Engineer: The target is a HAD hydrolase-like protein from Flavobacterium sp., with this sequence: PNPIIFQHALDLAQAQKENSIMIGDCLEADVQGALDFGIDAVFFNPNKEISPKGIIEINHLLALKNYL

The starting nanobody is: QVQLQESGGGLVQAGGSLKLSCTASGLTSSIDIMGWFRQIARKKREFVASIEISDGSTNYLDSVKGRFIISRDDAKNTLYLQMNSLKPEDTAVYYCAALGLTRVGSGTLIIIYWGQGTQVTVSS

Structure prediction before any mutation:
Amino acid sequence: PNPIIFQHALDLAQAQKENSIMIGDCLEADVQGALDFGIDAVFFNPNKEISPKGIIEINHLLALKNYL
Amino acid sequence: QVQLQESGGGLVQAGGSLKLSCTASGLTSSIDIMGWFRQIARKKREFVASIEISDGSTNYLDSVKGRFIISRDDAKNTLYLQMNSLKPEDTAVYYCAALGLTRVGSGTLIIIYWGQGTQVTVSS
Repeated sequence: PNPIIFQHALDLAQAQKENSIMIGDCLEADVQGALDFGIDAVFFNPNKEISPKGIIEINHLLALKNYL
Repeated sequence: QVQLQESGGGLVQAGGSLKLSCTASGLTSSIDIMGWFRQIARKKREFVASIEISDGSTNYLDSVKGRFIISRDDAKNTLYLQMNSLKPEDTAVYYCAALGLTRVGSGTLIIIYWGQGTQVTVSS
């Protein structure tokens, strides 16, 4: 997970880490990458795979509204 | 910068109606979803309703379906929440939200803008 991708996205959106949430289905690239960069992250896990403790997880996209 | 300003809150008797408005300004990035959240003291902010800008699709908290109607006036950059058949349980600070979505790698980054909130109080 290259932090330049996250910073570039924030710059294009004229946004700050504090008002951004990353959602993705790849624990390493999407979720951990965002967490390491300092952005809140939610793991989209529709197949209900076993996931690490401490990671916020949703199994369907409508559940995202609970974490905004 | 994006700014959201709510209005229309107030005190109303149970069974009554209120219409909330949220005017958006400074839209320098694309906004994909607008919506309303509410917060009762000492509780987490709760999703109420949303509308997708592209196609007008709506989503509602189950407890407000049939009573609340979200809508938007594109010409005025204004989001509305018509609240009917109000109950004391609807008492909360209501927040307008705007969400921009963008791809980052294989995932999606969500940018969230919040209004300052407007108090709705429903007396029995």

Analyst: Every structure and binding effect here is computed, and none is measured.

Engineer: Numbering each chain sequentially, what happens with I to V at position 110 of the binder's CDR3?

Analyst: The prediction is essentially unchanged, so the starting design stays the parent. Valine keeps the backbone hydrogen bonding to I21 in a target strand, and packs against target I23 but no longer I21. The lost methyl group seems dispensable.

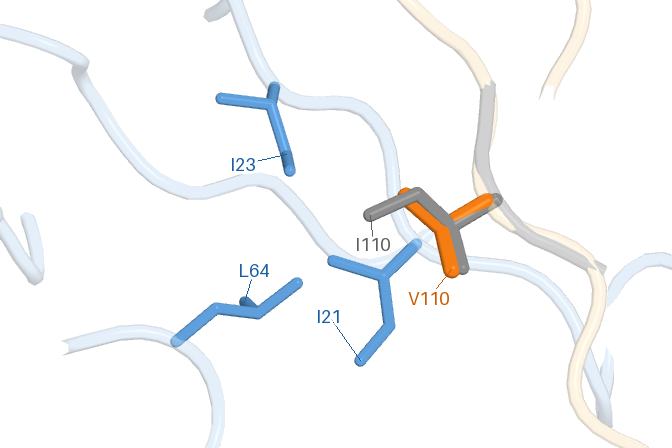
I to V at position 110 beside target I21, I23 and L64, with the old side chain gray, the new one orange and target residues blue. Only one of the repeated predictions is pictured each time, with dashes for its possible hydrogen bonds; the description keeps to bonds found in a majority of the models.

Engineer: What about T to D at position 108, L to F at 109 and I to L at 112?

Analyst: That candidate is predicted to bind worse and has no reliable pose. In the parent, binder T108 and I112 pair their backbones with target I23 and N19, while binder L109 lies against target M22 and I39. A charge or a ring could upset this strand-like pairing, but the effects can't be separated.

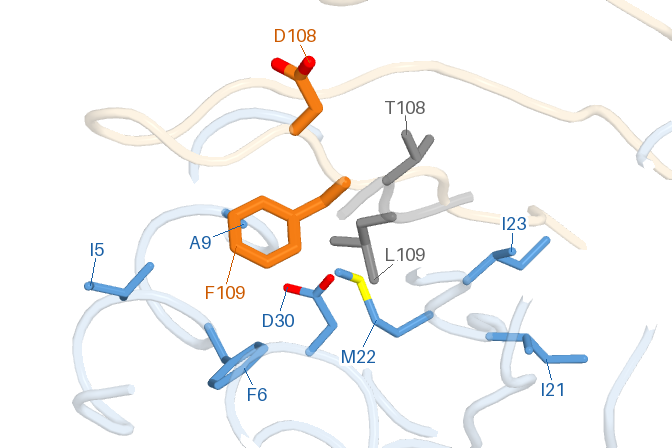
L to F at position 109 and T to D at 108, near target I21, M22 and I23.

Engineer: And S to P at position 29, G to I at 107, L to I at 109 and I to E at 111?

Analyst: It comes out behind in the prediction, with its placement uncertain. The parent's G107 backbone hydrogen bonds to target D30, and its I111 rests on target A15 and S20. Crowding the first site or burying a charge at the second could each be costly.

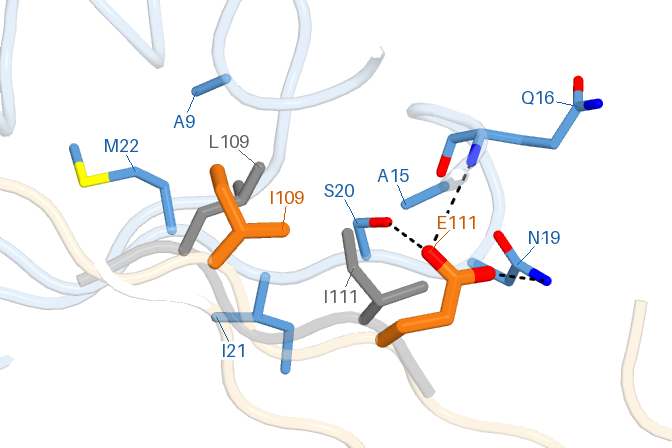
L to I at position 109 and I to E at 111, near target A15, S20 and M22.

Engineer: How do N to Q at position 59 and I to V at 111 fare?

Analyst: They score above the parent, and this candidate replaces it. In CDR2, the longer glutamine reaches target L62, where asparagine has no steady contact. Binder V111 keeps target A15 but leaves S20, and binder L109 trades target M22 for A9. Either substitution could be responsible.

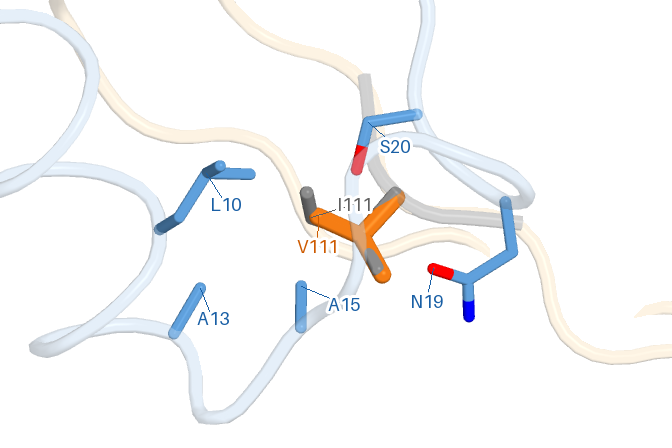
I to V at position 111, near target A13, A15 and S20.

Engineer: What does T to V at position 102 do?

Analyst: It comes out level in the prediction and isn't kept. This CDR3 threonine only grazes target A13, whereas valine packs on A9 in the same helix. Binder L109 regains target M22, and binder Y113 hydrogen bonds to the target's A13 backbone, without evident benefit.

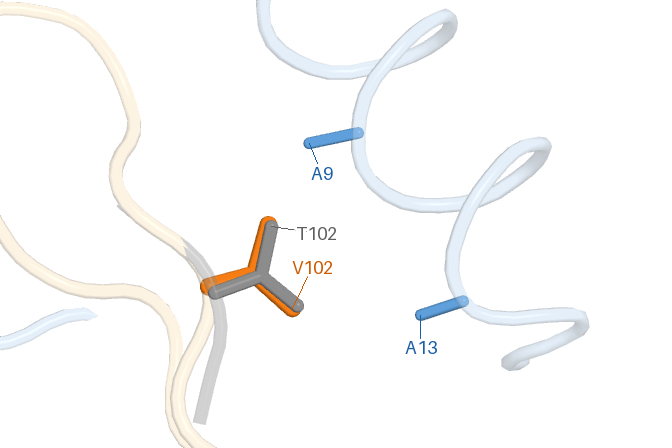
T to V at position 102, beside target A9 and A13.

Engineer: Suppose we take S to H at position 106, L to W at 109 and I to L at 112?

Analyst: Binding is far less likely, by the model, and no dependable pose emerges. The parent's S106 hydrogen bonds to target D30, and its L109 fits among target A9, S20 and I39. Tryptophan may be too large there, though the other substitutions could contribute.

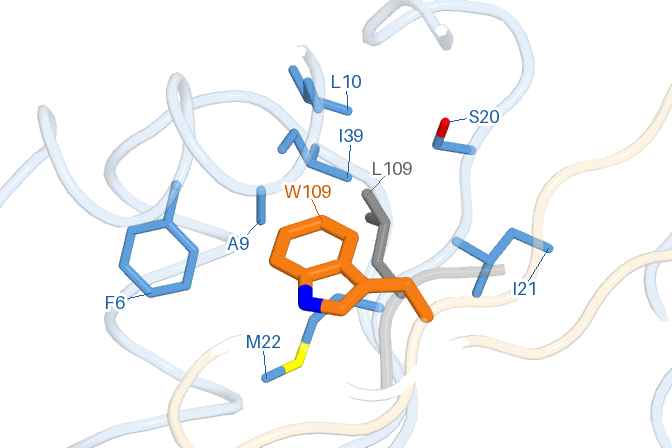
L to W at position 109, among target A9, S20 and I39.

Engineer: What about I to V at position 110, I to T at 112 and Y to F at 113?

Analyst: This candidate is predicted to bind better and becomes the parent. Binder V110 packs on target I21 and L64 instead of I23, which binder T108 picks up. Binder T112 gives up target L68 but keeps the hydrogen bonds to N19, and position 113 stays at the margin. Valine and threonine both suit an extended backbone, but so does isoleucine, so the cause is unclear.

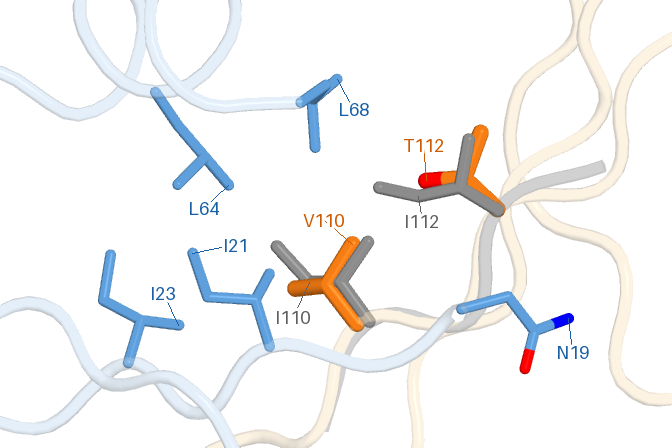
I to V at position 110 and I to T at 112, near target N19, I21, L64 and L68.

Engineer: And S to T at position 30, L to A at 99 and V to F at 104?

Analyst: They score far below the parent, and the model can't settle on a pose. The parent's S30 and L99 hardly meet the target, but its V104 sits against target I5, F6 and M22. An oversized ring on that hydrophobic patch is a plausible, unproven cause.

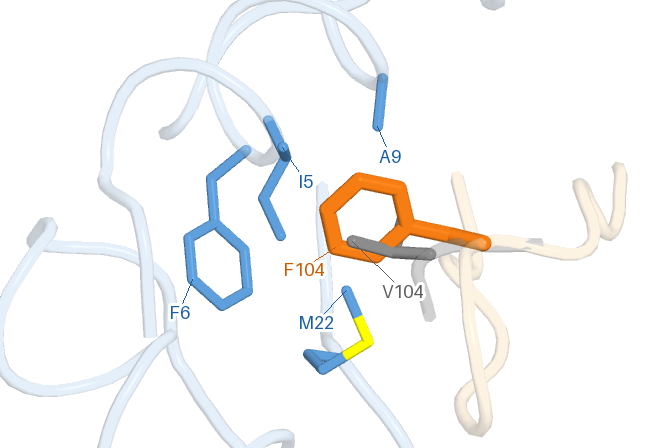
V to F at position 104, near target I5, F6 and M22.

Engineer: How does T to V at position 102 fare on the current parent?

Analyst: Here it is computed to be favorable, and it carries forward. Both residues pack on target A9, but swapping a hydroxyl for a methyl may suit that nonpolar surface. Binder L109 gains target M22 and binder V111 gains A13, while binder T108 loses its packing on I23. Since this substitution is neutral on the earlier parent, its value seems to depend on context.

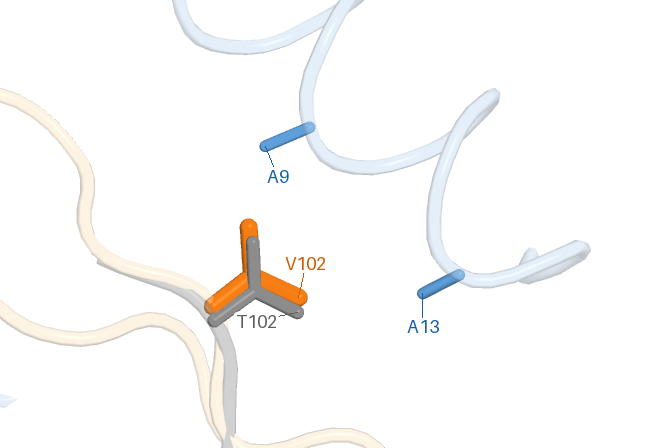
T to V at position 102, next to target A9 and A13.

Engineer: What comes of S to Y at position 106 and T to Y at 112?

Analyst: The pair falls far behind in the prediction. Binder Y112 adds a hydrogen bond to the target's E18 backbone and packs on N19, S20, I21 and L68. Binder Y106, however, loses serine's hydrogen bond to target D30. That loss may outweigh the added contacts, or those contacts may themselves be strained.

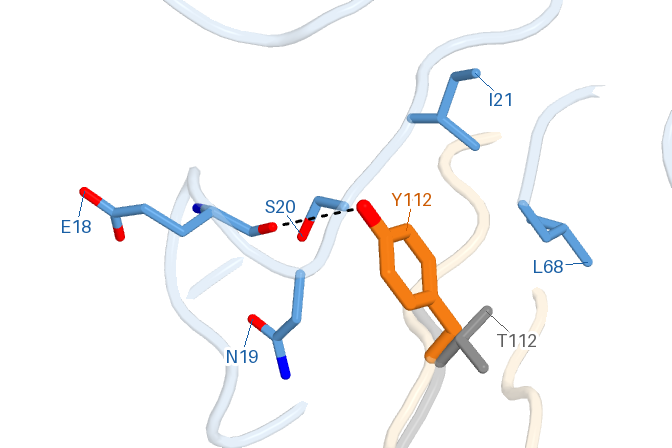
T to Y at position 112, near target E18, N19, I21 and L68.

Engineer: Take D to N at position 32, M to L at 34, L to H at 99 and L to F at 101.

Analyst: Together they make binding more likely, by the model, and all four join the parent. Position 99 only brushes target L68 before and after, and the others have no steady contact. Binder V111 picks up target S20, but the contacts don't really explain the gain. These substitutions might shape CDR1 and CDR3 from within.

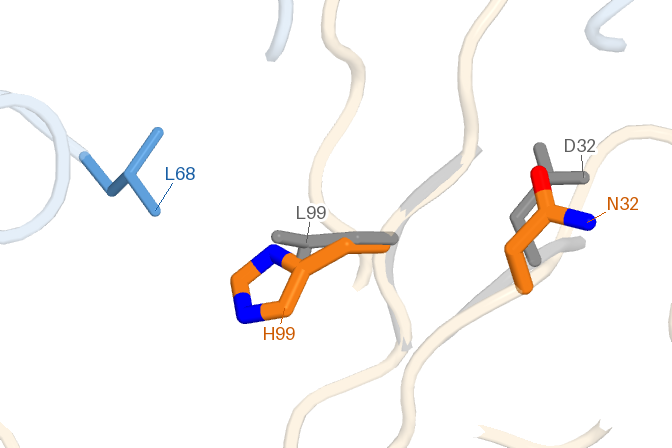
L to H at position 99 and D to N at 32, with target L68.

Engineer: What about S to A at position 50, S to T at 106, G to D at 107 and V to P at 111?

Analyst: The candidate is predicted to bind much worse, with no trustworthy pose. Aspartate at 107 would put a negative charge near target D30, itself negative. Proline at 111 removes a backbone NH from the pairing stretch and replaces a valine that covers target A13, A15 and S20. Either could be damaging.

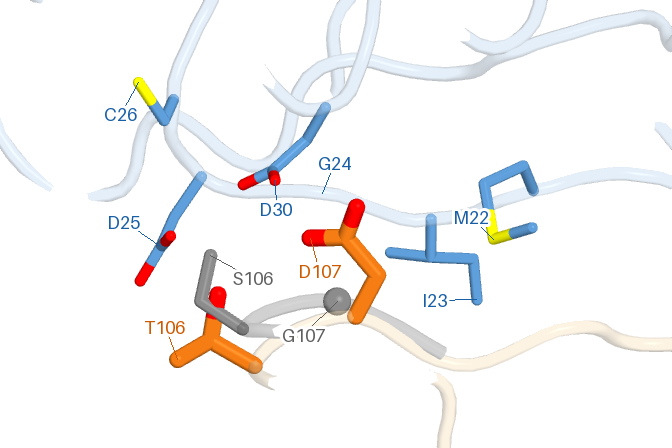
G to D at position 107 and S to T at 106, near target C26 and D30.

Engineer: And V to I at position 102, S to E at 106 and T to I at 112?

Analyst: That is computed to be strongly unfavorable. Binder I102 keeps target A9 and A13, and binder I112 adds L68. But binder E106 loses the hydrogen bond to target D30 and may repel it. The binder's framework F47 also loses target K65.

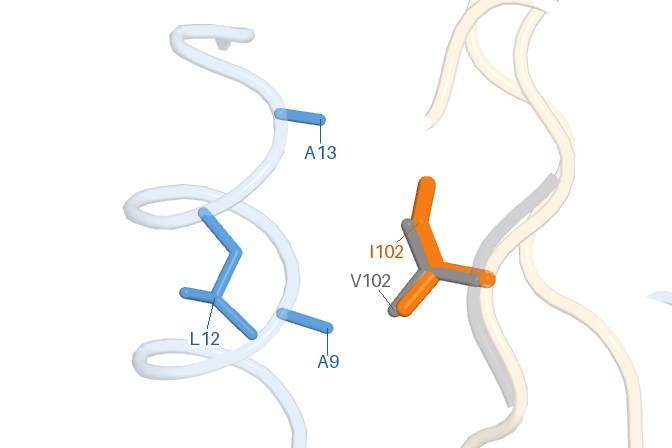
V to I at position 102, near target A9, L12 and A13.

Engineer: What does V to L at position 111 do alone?

Analyst: It scores far below the parent. Valine touches target A13, A15 and S20, while leucine keeps only A15, and binder V102 and L109 both lose target A9. The starting isoleucine is tolerated here, so shape probably matters more than volume: valine and isoleucine branch next to the backbone, and leucine farther out.

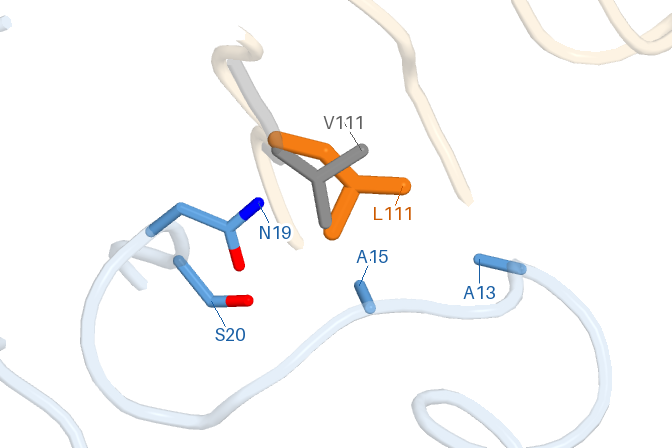
V to L at position 111, near target A13, A15 and S20.

Engineer: How about G to S at position 107, T to V at 108 and V to M at 110?

Analyst: The prediction puts it far behind. Backbone pairing with target I21 and I23 survives, binder S107 hydrogen bonds to target D30, and binder M110 adds packing on target I21, I23 and L68. The contacts don't account for the drop. Glycine may allow a turn that serine strains.

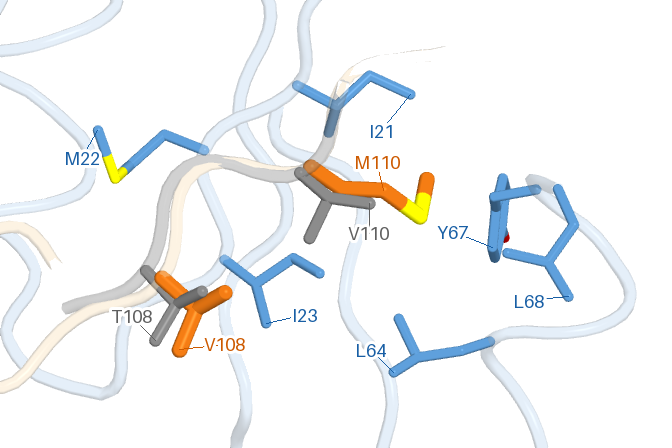
V to M at position 110 and T to V at 108, near target I21, I23 and L68.

Engineer: And S to I at position 106 with T to V at 108?

Analyst: This one is less likely to bind, by the model. Binder V108 retains the backbone pairing with target I23, but binder I106 has no hydroxyl to offer target D30 and merely skims it, D25 and C26. The missing hydrogen bond is the likelier cause.

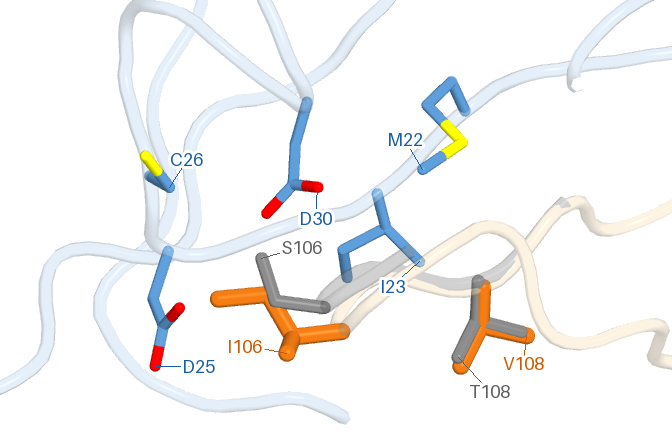
T to V at position 108 and S to I at 106, near target I23, C26 and D30.

Engineer: What about T to S at position 28, G to D at 107, L to Y at 109 and V to G at 111?

Analyst: They are computed to be highly unfavorable, leaving the pose unresolved. The parent's T28 in CDR1 rests on target Q14, and its L109 on target A9, L10, S20 and I39. Tyrosine may overfill the latter site, glycine strips the packing at 111, and aspartate again threatens repulsion from target D30.

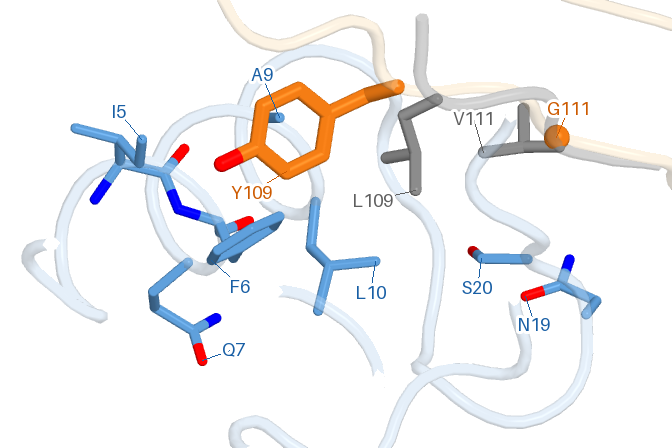
L to Y at position 109 and V to G at 111, overlaid on the earlier design's pose near target A9, L10 and S20.

Engineer: What happens with Q to W at position 59?

Analyst: It is predicted to bind worse. In this parent, glutamine hydrogen bonds to target K65, while tryptophan finds no steady contact. A flexible side chain that reaches the lysine and accepts its hydrogen bond seems better suited.

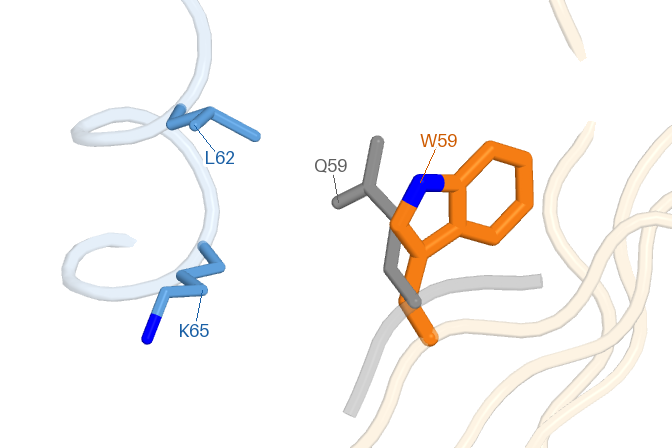
Q to W at position 59, near target L62 and K65.

Engineer: And V to P at position 102 with L to Y at 109?

Analyst: The candidate scores far below the parent and can't be placed with confidence. Both original residues pack on target A9. Proline could distort CDR3 and tyrosine could crowd the helix, but neither is tested alone.

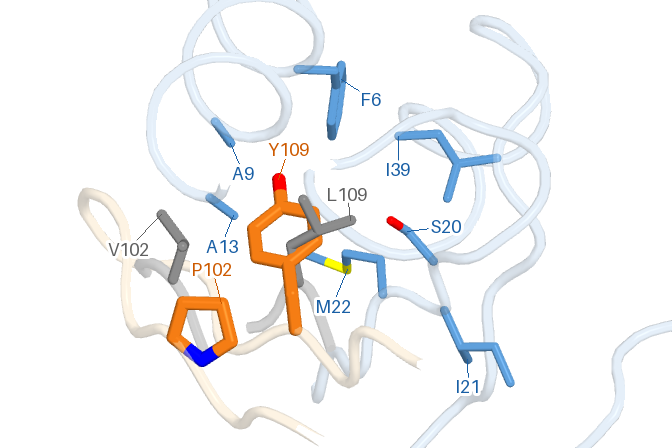
L to Y at position 109 and V to P at 102, near target A9, A13 and I39.

Engineer: Which design is best overall?

Analyst: The current parent, which comes out far ahead of the start in the prediction and has a confidently modelled interface. It carries N32, L34, Q59, H99, F101, V102, V110, V111, T112 and F113: QVQLQESGGGLVQAGGSLKLSCTASGLTSSINILGWFRQIARKKREFVASIEISDGSTQYLDSVKGRFIISRDDAKNTLYLQMNSLKPEDTAVYYCAAHGFVRVGSGTLVVTFWGQGTQVTVSS

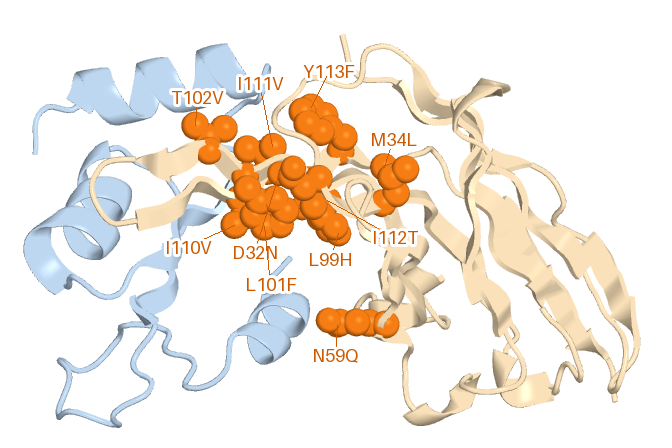
The whole final complex, with the target pale blue, the binder pale orange and side chains that differ from the start as orange spheres.

Engineer: So what does this target want from a binder?

Analyst: The predictions favor an extended CDR3 whose T108, V110 and T112 pair their backbones with target I23, I21 and N19. They favor compact hydrophobic side chains alongside: binder V102 on target A9 and A13, V104 on I5, F6 and M22, L109 among A9, L10, S20 and I39, and V111 on A13, A15 and S20. Target D30 appears best served by a small hydroxyl at binder position 106 and glycine at 107. Farther out, binder Q59 and F47 meet target K65, while binder T28 and F113 rest on target Q14.

They disfavor leucine at 111 and tryptophan at 59, each tested alone. On weaker evidence from combined substitutions, they also argue against rings at 104 or 109, acids or bulk at 106 and 107, and proline at 102 or 111. Added contacts alone don't ensure better predicted binding.